# Nanobody design against a cyclic nucleotide-binding domain-containing protein

Target sequence: MKLVDFMPNDVKKKLQHNTFSPGEIILYAETENDYVHFLIDGMAEAYIPNSQGGFSTVHIYKPGSFFGEAEQFYSGRKPVEISAMTPCIVDKLHRNDFFDWMKKDFEVTKLIIKEIVHKLILNSEYIEEISQLTVKERFLRCIATHYQLNNIKSLTKEEVAKETKSPVRSINRAIAACTKEGILCYKNRQIHILDKEKLQTYLR

Starting nanobody, numbered sequentially along the chain: QVQLQESGGGLVQPGGSLRLSCAASGSTFSRFNLGWYRQPPGKQREWVATINPIGFTGYADSVKGRFAISRDNAKNTVYLQMNDLKPEDTAVYYCNAFRPGINSWGQGTQVTVSS

Modelled complex:
């Protein structure tokens, strides 16, 4: 059940309907946001600046998702940039109307809390999963993913360190270990795959 | 900046297949969202498919199940595999690369599906 399915007509009348083309910005980074946004159709991406002077995708939103709610509950927080990956339909509700809806219908408030708790549980499970992997395992998963996308030649140690949440010195040790095992080597600032089949086992 | 060049268009019979390619120049190709658009005769350009840097894809309803977008970052190339082609798929197809603050387009390639 999606939150919008429980929205009464008097709340629906207060929605502002918007459409976005791929590449258009739905929420600008570091600006004031007084609205909760409901993704009705399409896919959107959240971006943050990376150490290379560009941006990294940190989250994909799908239909039924909502975003921009954090800054309604927590003063001084500003949004990250969210933009359309595909054509998107986004309905938005002003914070006052969102809170009025929550006040008037405690079952809706419980659904909103349930969705927030669900996101928290998923993040906690993800953190637990990552914490049980060694740096070498996280490194190999990262390399295997980029190999599958034919993205290895442009991949730097610094990007790998960031994605694996590991210091560069730990990435250097992982490279050395994987080189001894004959999986890959590092020459001329590039990772070269030596055993494709063994590397691919880390995708699973 | 990214410079884009499409190829692989042509004339095909209904039910046939074509594979479009789009070659890119630029050292940051792997960080771009890549897409295909098309402009049918006498109509506005419409979105067909997108693939992001980590492989998530989206498709227009009219092409789901028939078209597949893919990317090869080693070759700086995005592909559109078009199967079960219909006369309604006749259009100039454009390759697109985008990310925040950057939006680049190719010159287009003609696809004609004649009944």
């Amino acid at each position: 059940m999606k939150l919008v399915d429980f929205m009464p007509n008097d709340v629906k009348k207060k929605l502002q309907h918007n459409t976005f083309s791929p590449g258009e910005i739905i929420l600008y980074a570091e600006t004031e946001n007084d609205y909760v946004h409901f993704l009705i159709d399409g896919m959107a991406e959240a971006y943050i600046p990376n150490s290379q002077g560009g941006f990294s995708t940190v989250h994909i939103y799908k239909p039924g998702s909502f975003f921009g709610e954090a800054e309604q509950f927590y003063s001084g927080r500003k949004p990250v940039e969210i933009s359309a990956m595909t054509p998107c339909i986004v309905d938005k509700l002003h914070r006052n109307d969102f809170f009025d809806w929550m006040k008037k219908d405690f079952e809706v408030t419980k659904l909103i809390i349930k969705e927030i708790v669900h996101k928290l549980i998923l993040n906690s499970e993800y953190i637990e999963e990552i914490s049980q992997l060694t740096v070498k395992e996280r490194f190999l998963r990262c390399i295997a993913t980029h190999y599958q996308l034919n993205n290895i030649k442009s991949l730097t140690k610094e990007e790998v360190a960031k994605e694996t949440k590991s210091p560069v010195r730990s990435i250097n040790r992982a490279i050395a270990a994987c080189t001894k095992e004959g999986i890959l080597c590092y020459k001329n600032r590039q990772i070269h795959i030596l055993d494709k089949e063994k590397l691919q086992t880390y995708l699973r | 900046q990214v410079q884009l060049q499409e190829s692989g268009g042509g004339l095909v019979q209904p039910g046939g297949s074509l594979r479009l390619s789009c070659a890119a120049s630029g050292s940051t190709f792997s960080r771009f969202n890549l897409g295909w658009y098309r402009q049918p005769p006498g109509k506005q350009r419409e979105w067909v498919a997108t693939i992001n840097p980590i492989g998530f894809t989206g498709y227009a309803d009219s092409v789901k199940g028939r078209f597949a977008i893919s990317r090869d970052n080693a070759k700086n190339t995005v592909y559109l595999q078009m199967n079960d082609l219909k006369p309604e798929d006749t259009a100039v197809y454009y390759c697109n690369a985008f990310r925040p603050g950057i939006n680049s387009w190719g010159q287009g390639t003609q696809v004609t599906v004649s009944s």

All structures and binding effects described here were inferred by computation, not observed in experiments.

## The CDR loops around target Y47 and M85

Round 1 combined S30N+N33T+N52S+G58N, which was predicted to destabilize the complex severely. No reliable binding arrangement emerged. In the parent sequence, binder N33 in CDR1 hydrogen-bonded to target E45 and Y47, while N52 in CDR2 bonded to E45 and lay against M85. The shorter threonine and serine may not have reached those partners, although simultaneous changes cannot be judged separately.

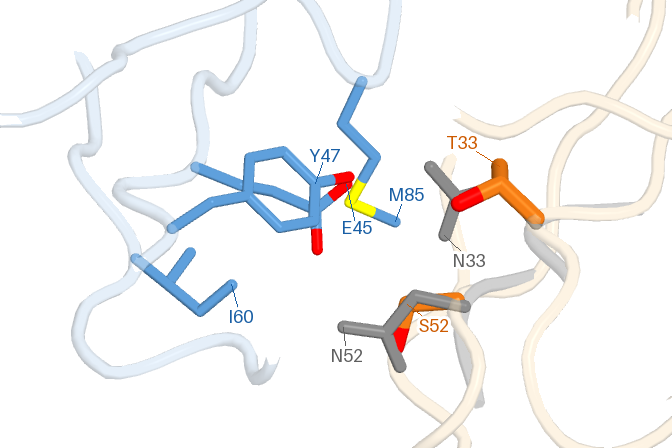
N33T and N52S overlaid on the parent pose near target E45, Y47, I60 and M85, with old side chains gray, new ones orange and target residues blue. Here and below, any dashes link polar atoms that lie close in one sampled model; some don't hold up in repeat predictions, and the text doesn't count them.

In round 2, F98H was predicted to destabilize the complex greatly, leaving its geometry uncertain. The CDR3 phenylalanine had rested on target P22 and G23. Proline and glycine offer a largely nonpolar surface, which a smaller, more polar histidine ring probably covered less well.

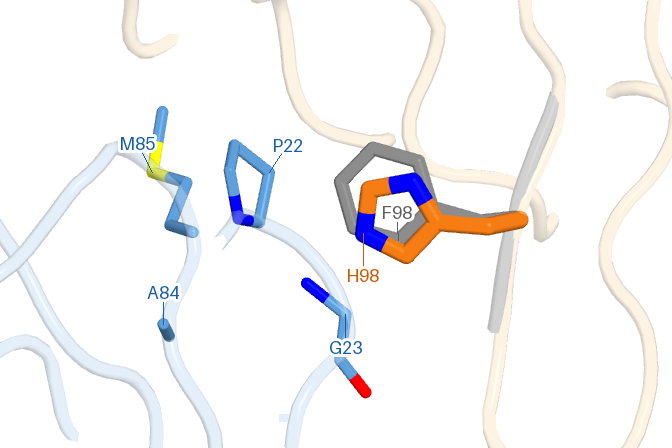
F98H superimposed on the parent pose beside target P22, G23, A84 and M85.

P100F, in round 3, left predicted stability essentially unchanged. The CDR3 proline had packed against target Y47, F55 and E81. Phenylalanine kept the aromatic partners but lost E81, and neighboring binder R99 now leaned on Y47 and F55. These shifts may have offset each other, and the change was not kept.

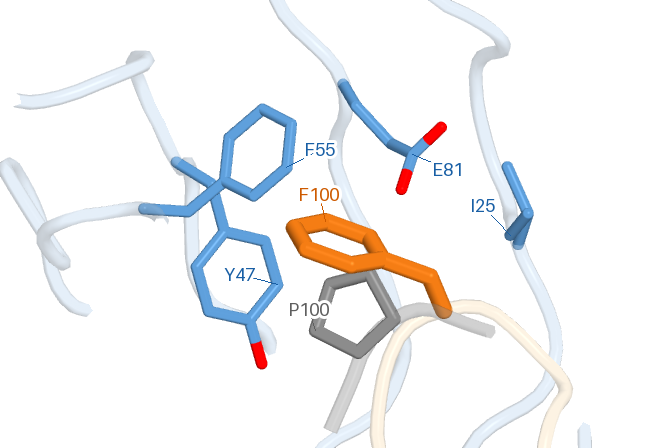
P100F with target I25, Y47, F55 and E81.

Round 4 brought S30Y+R31N+T50I+P100D and a large predicted destabilization, with no dependable model of the complex. Isoleucine removed the hydroxyl with which binder T50, in CDR2, could bond to the backbone of target M85. Aspartate put a negative charge where P100 had met aromatic rings and the acidic E81. Either could have been costly, whereas binder S30 and R31 had made little or no contact.

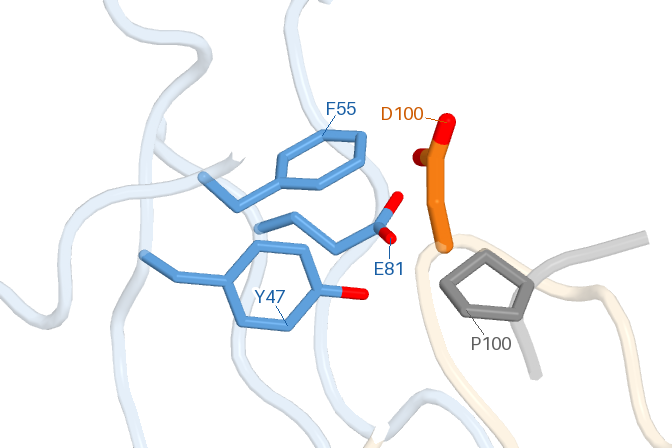
P100D near target Y47, F55 and E81.

Round 5 tested T50S alone, and the complex was predicted to be far less stable. Binder T50 had both hydrogen-bonded to target M85 and packed against it. Serine retains the hydroxyl but lacks the methyl group, which may have supplied the packing or oriented the bond. The variant could not be placed with confidence, so this remains an inference.

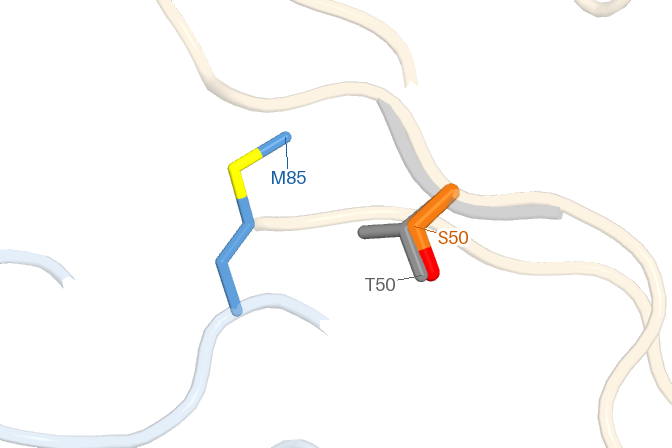
T50S overlaid on the parent pose next to target M85.

## The rim and center of the binding surface

N103T, the change in round 6, was predicted to stabilize the complex and was carried into the parent sequence. Neither asparagine nor threonine at this CDR3 position touched the target consistently, but binder P100 gained packing against target I25. Threonine may have altered the loop's shape, though the contacts do not establish how.

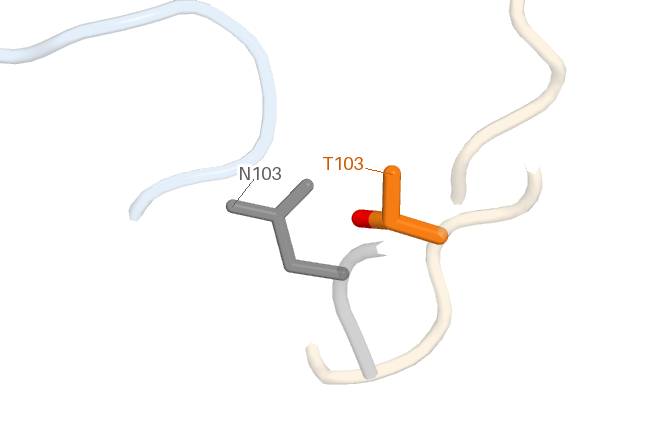
N103T, with no target residue near enough to draw.

With R31W+N33H+T50S+G101T in round 7, the prediction was a strongly destabilized complex of uncertain arrangement. T50S had already been damaging by itself and might suffice as an explanation. Histidine could also have disturbed the bonds from binder N33 to target E45 and Y47. Binder R31 and G101 had only grazed the target.

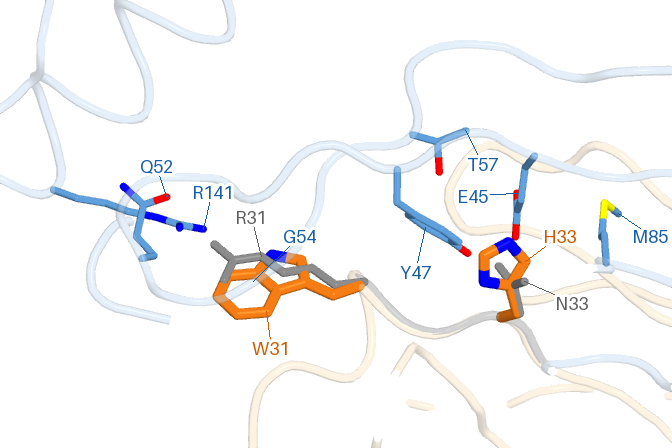
R31W and N33H superimposed on the parent pose, with target residues including E45, Y47, Q52 and M85.

Round 8 introduced T28N, which had no appreciable effect on predicted stability. This CDR1 position lacked a lasting target contact with either small polar side chain. Binder F56 picked up packing against target M85 without evident benefit, and the parent sequence stayed as it was.

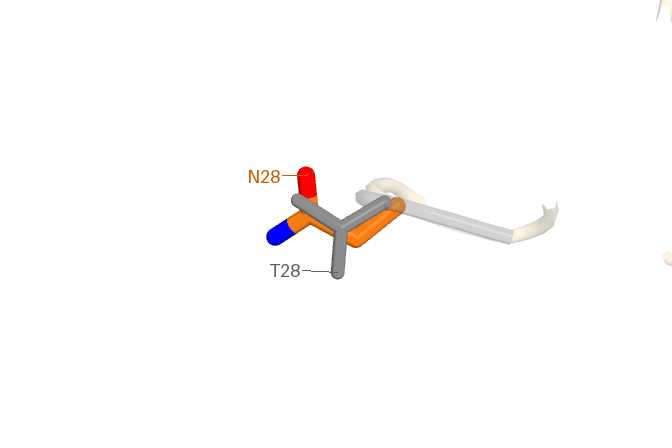
T28N, with no target residue within drawing range.

In round 9, N33M+F56W+T57S+G58L was predicted to destabilize the complex substantially, and no convincing binding mode was found. Methionine could not reproduce the hydrogen bonds of binder N33 to target E45 and Y47. In CDR2, tryptophan enlarged the ring that had rested on target I60, and leucine added bulk where glycine had skimmed M43, M85 and T86. Lost bonds and crowding were both plausible causes.

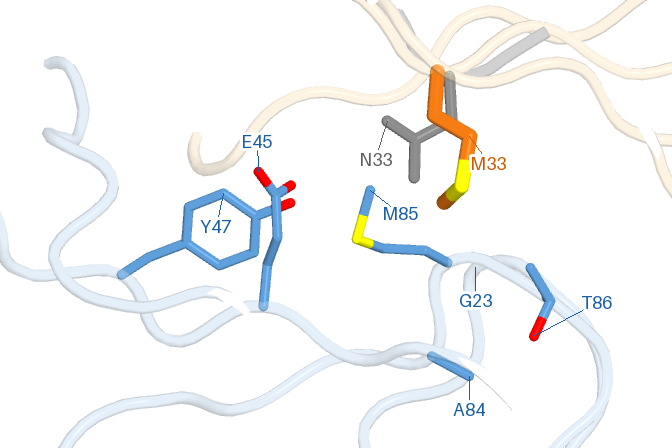
N33M amid target G23, E45, Y47, A84, M85 and T86.

A large predicted destabilization also followed R31G+N33R+N52S+R99E in round 10. As in round 1, both binder asparagines that bonded to target E45 were replaced. Arginine can pair with glutamate, but may have been too long for this site. The changes also removed the arginines at binder positions 31 and 99, both only lightly in contact, and without a trustworthy structure the causes could not be separated.

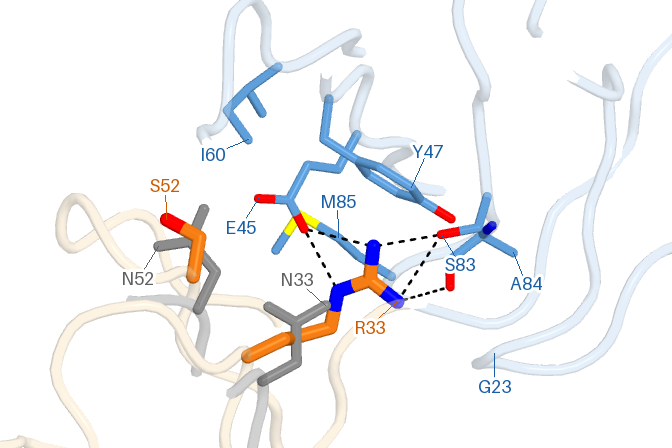
N33R and N52S with target residues including E45, Y47, I60 and M85.

Round 11 made the change F32Y, predicted neither to stabilize nor to destabilize the complex noticeably. Although adjacent to binder N33, neither ring engaged the target steadily, so the added hydroxyl apparently found no partner there. It was not retained.

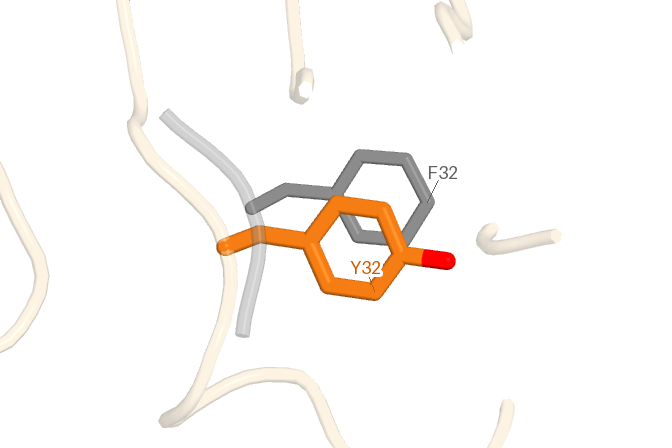
F32Y, with no target residue close enough to show.

## Packing against target P22, G23 and M85

F98V, in round 12, was predicted to destabilize the complex sharply, and its binding position was unresolved. Valine is nonpolar but lacks the broad, flat face that binder F98 had laid over target P22 and G23. Together with F98H, this suggested that neither hydrophobicity nor a ring alone was enough.

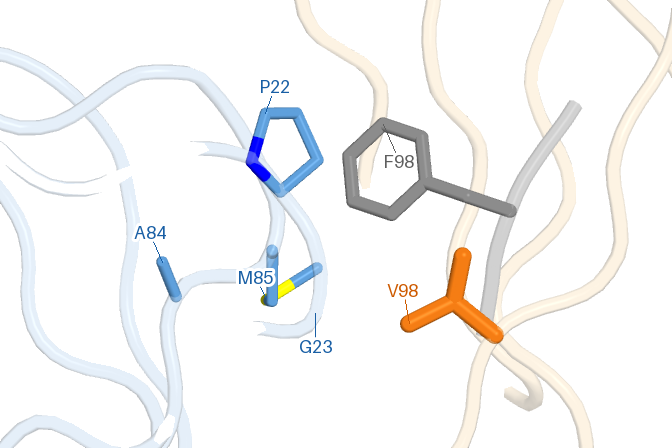
F98V beside target P22, G23, A84 and M85.

For round 13's T50I+G58S+F98W+R99S, the predicted destabilization was again large, with no credible arrangement of the partners. Isoleucine removed the binder hydroxyl facing target M85, while tryptophan may have been too bulky over P22 and G23. Binder G58 and R99 had made only marginal contacts. Because the changes came together, tryptophan's own effect remained unknown.

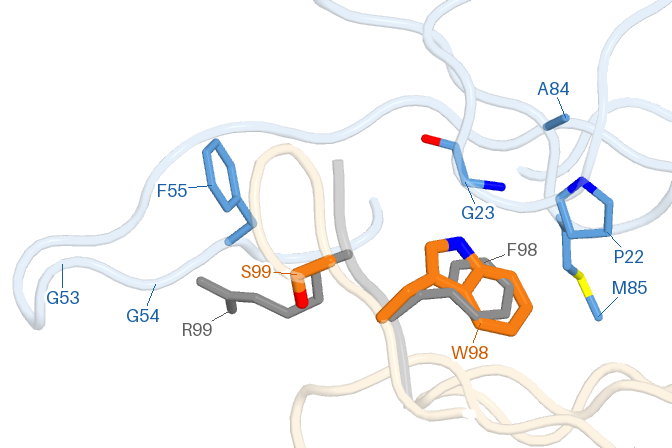
F98W and R99S overlaid on the parent pose, with target residues including P22, G23, G54 and F55.

Round 14 combined N33D+T50Y+I51V+F56P and was predicted to leave the complex much less stable, its geometry in doubt. Aspartate at binder position 33 exchanged a hydrogen-bond donor for a negative charge near target E45. Tyrosine placed a large ring where threonine had fitted against M85, and proline removed the ring that had met I60 while constraining CDR2. Any of these could have contributed.

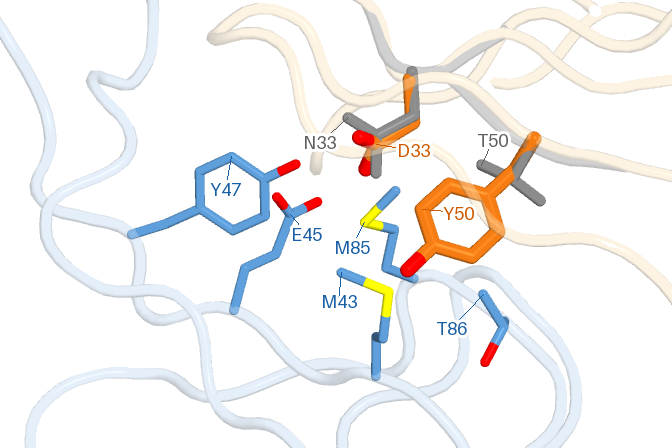
T50Y and N33D superimposed on the parent pose near target M43, E45, Y47, M85 and T86.

In round 15, T28N+P53T+F56I+T57I was predicted to stabilize the complex, and all four changes were kept. Binder I56 packed against target M85, whereas F56 had rested on I60. T53 and I57 touched the target only lightly, and N28 still made no steady contact. Elsewhere, binder Y37 replaced W47 against target P22, N52 added packing on E45, and framework D72 formed a hydrogen bond to N150. A reshaped CDR2 may have let the nanobody settle differently. T28N had been neutral alone, pointing toward the CDR2 changes, but none of those was isolated.

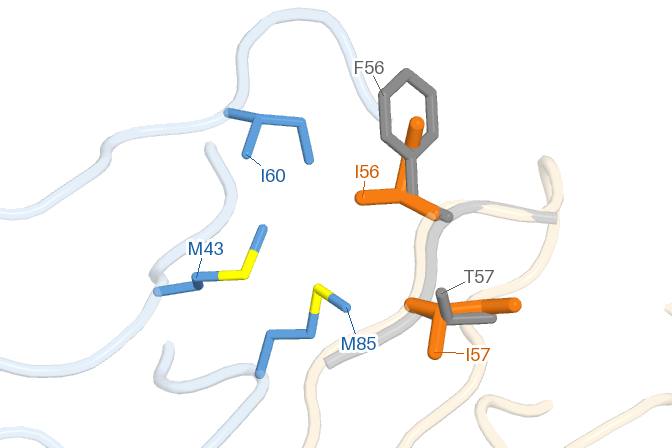
F56I and T57I with target M43, I60 and M85, the earlier binder overlaid on the new pose.

## The interface as a whole

The best design carried T28N+P53T+F56I+T57I+N103T and was predicted to form a far more stable complex than the starting nanobody, with moderate confidence in the modelled interface.

Its sequence was: QVQLQESGGGLVQPGGSLRLSCAASGSNFSRFNLGWYRQPPGKQREWVATINTIGIIGYADSVKGRFAISRDNAKNTVYLQMNDLKPEDTAVYYCNAFRPGITSWGQGTQVTVSS

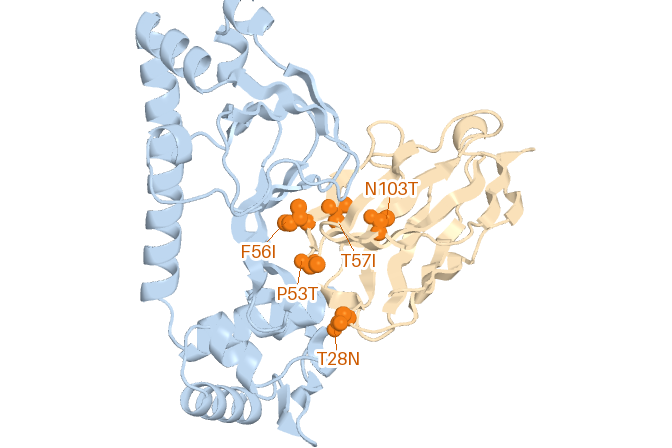
The whole final complex, with the target pale blue, the binder pale orange and side chains that differ from the start as orange spheres.

The predictions favored a binder with neutral hydrogen-bonding side chains at the center: N33 facing target E45 and Y47, and N52 facing E45. Every variant that replaced them fared poorly, though always alongside other changes. Single changes gave firmer support for threonine at binder position 50, bonding to and packing against target M85, and for phenylalanine at 98, covering P22 and G23.

Around this center, the models favored nonpolar packing by binder I56 on target M85, P100 on I25 and Y47, Y37 on P22, and W47 on T86 and P87. Binder framework residues R71 to A74 also met target L149 to N151, partly through backbone hydrogen bonds, although no round varied them.

The predictions argued against shrinking binder T50 or F98 and, less conclusively, against adding bulk at 50 or charge at 33 or 100. The predicted gains came from designs that preserved the central residues and varied the loop positions around them.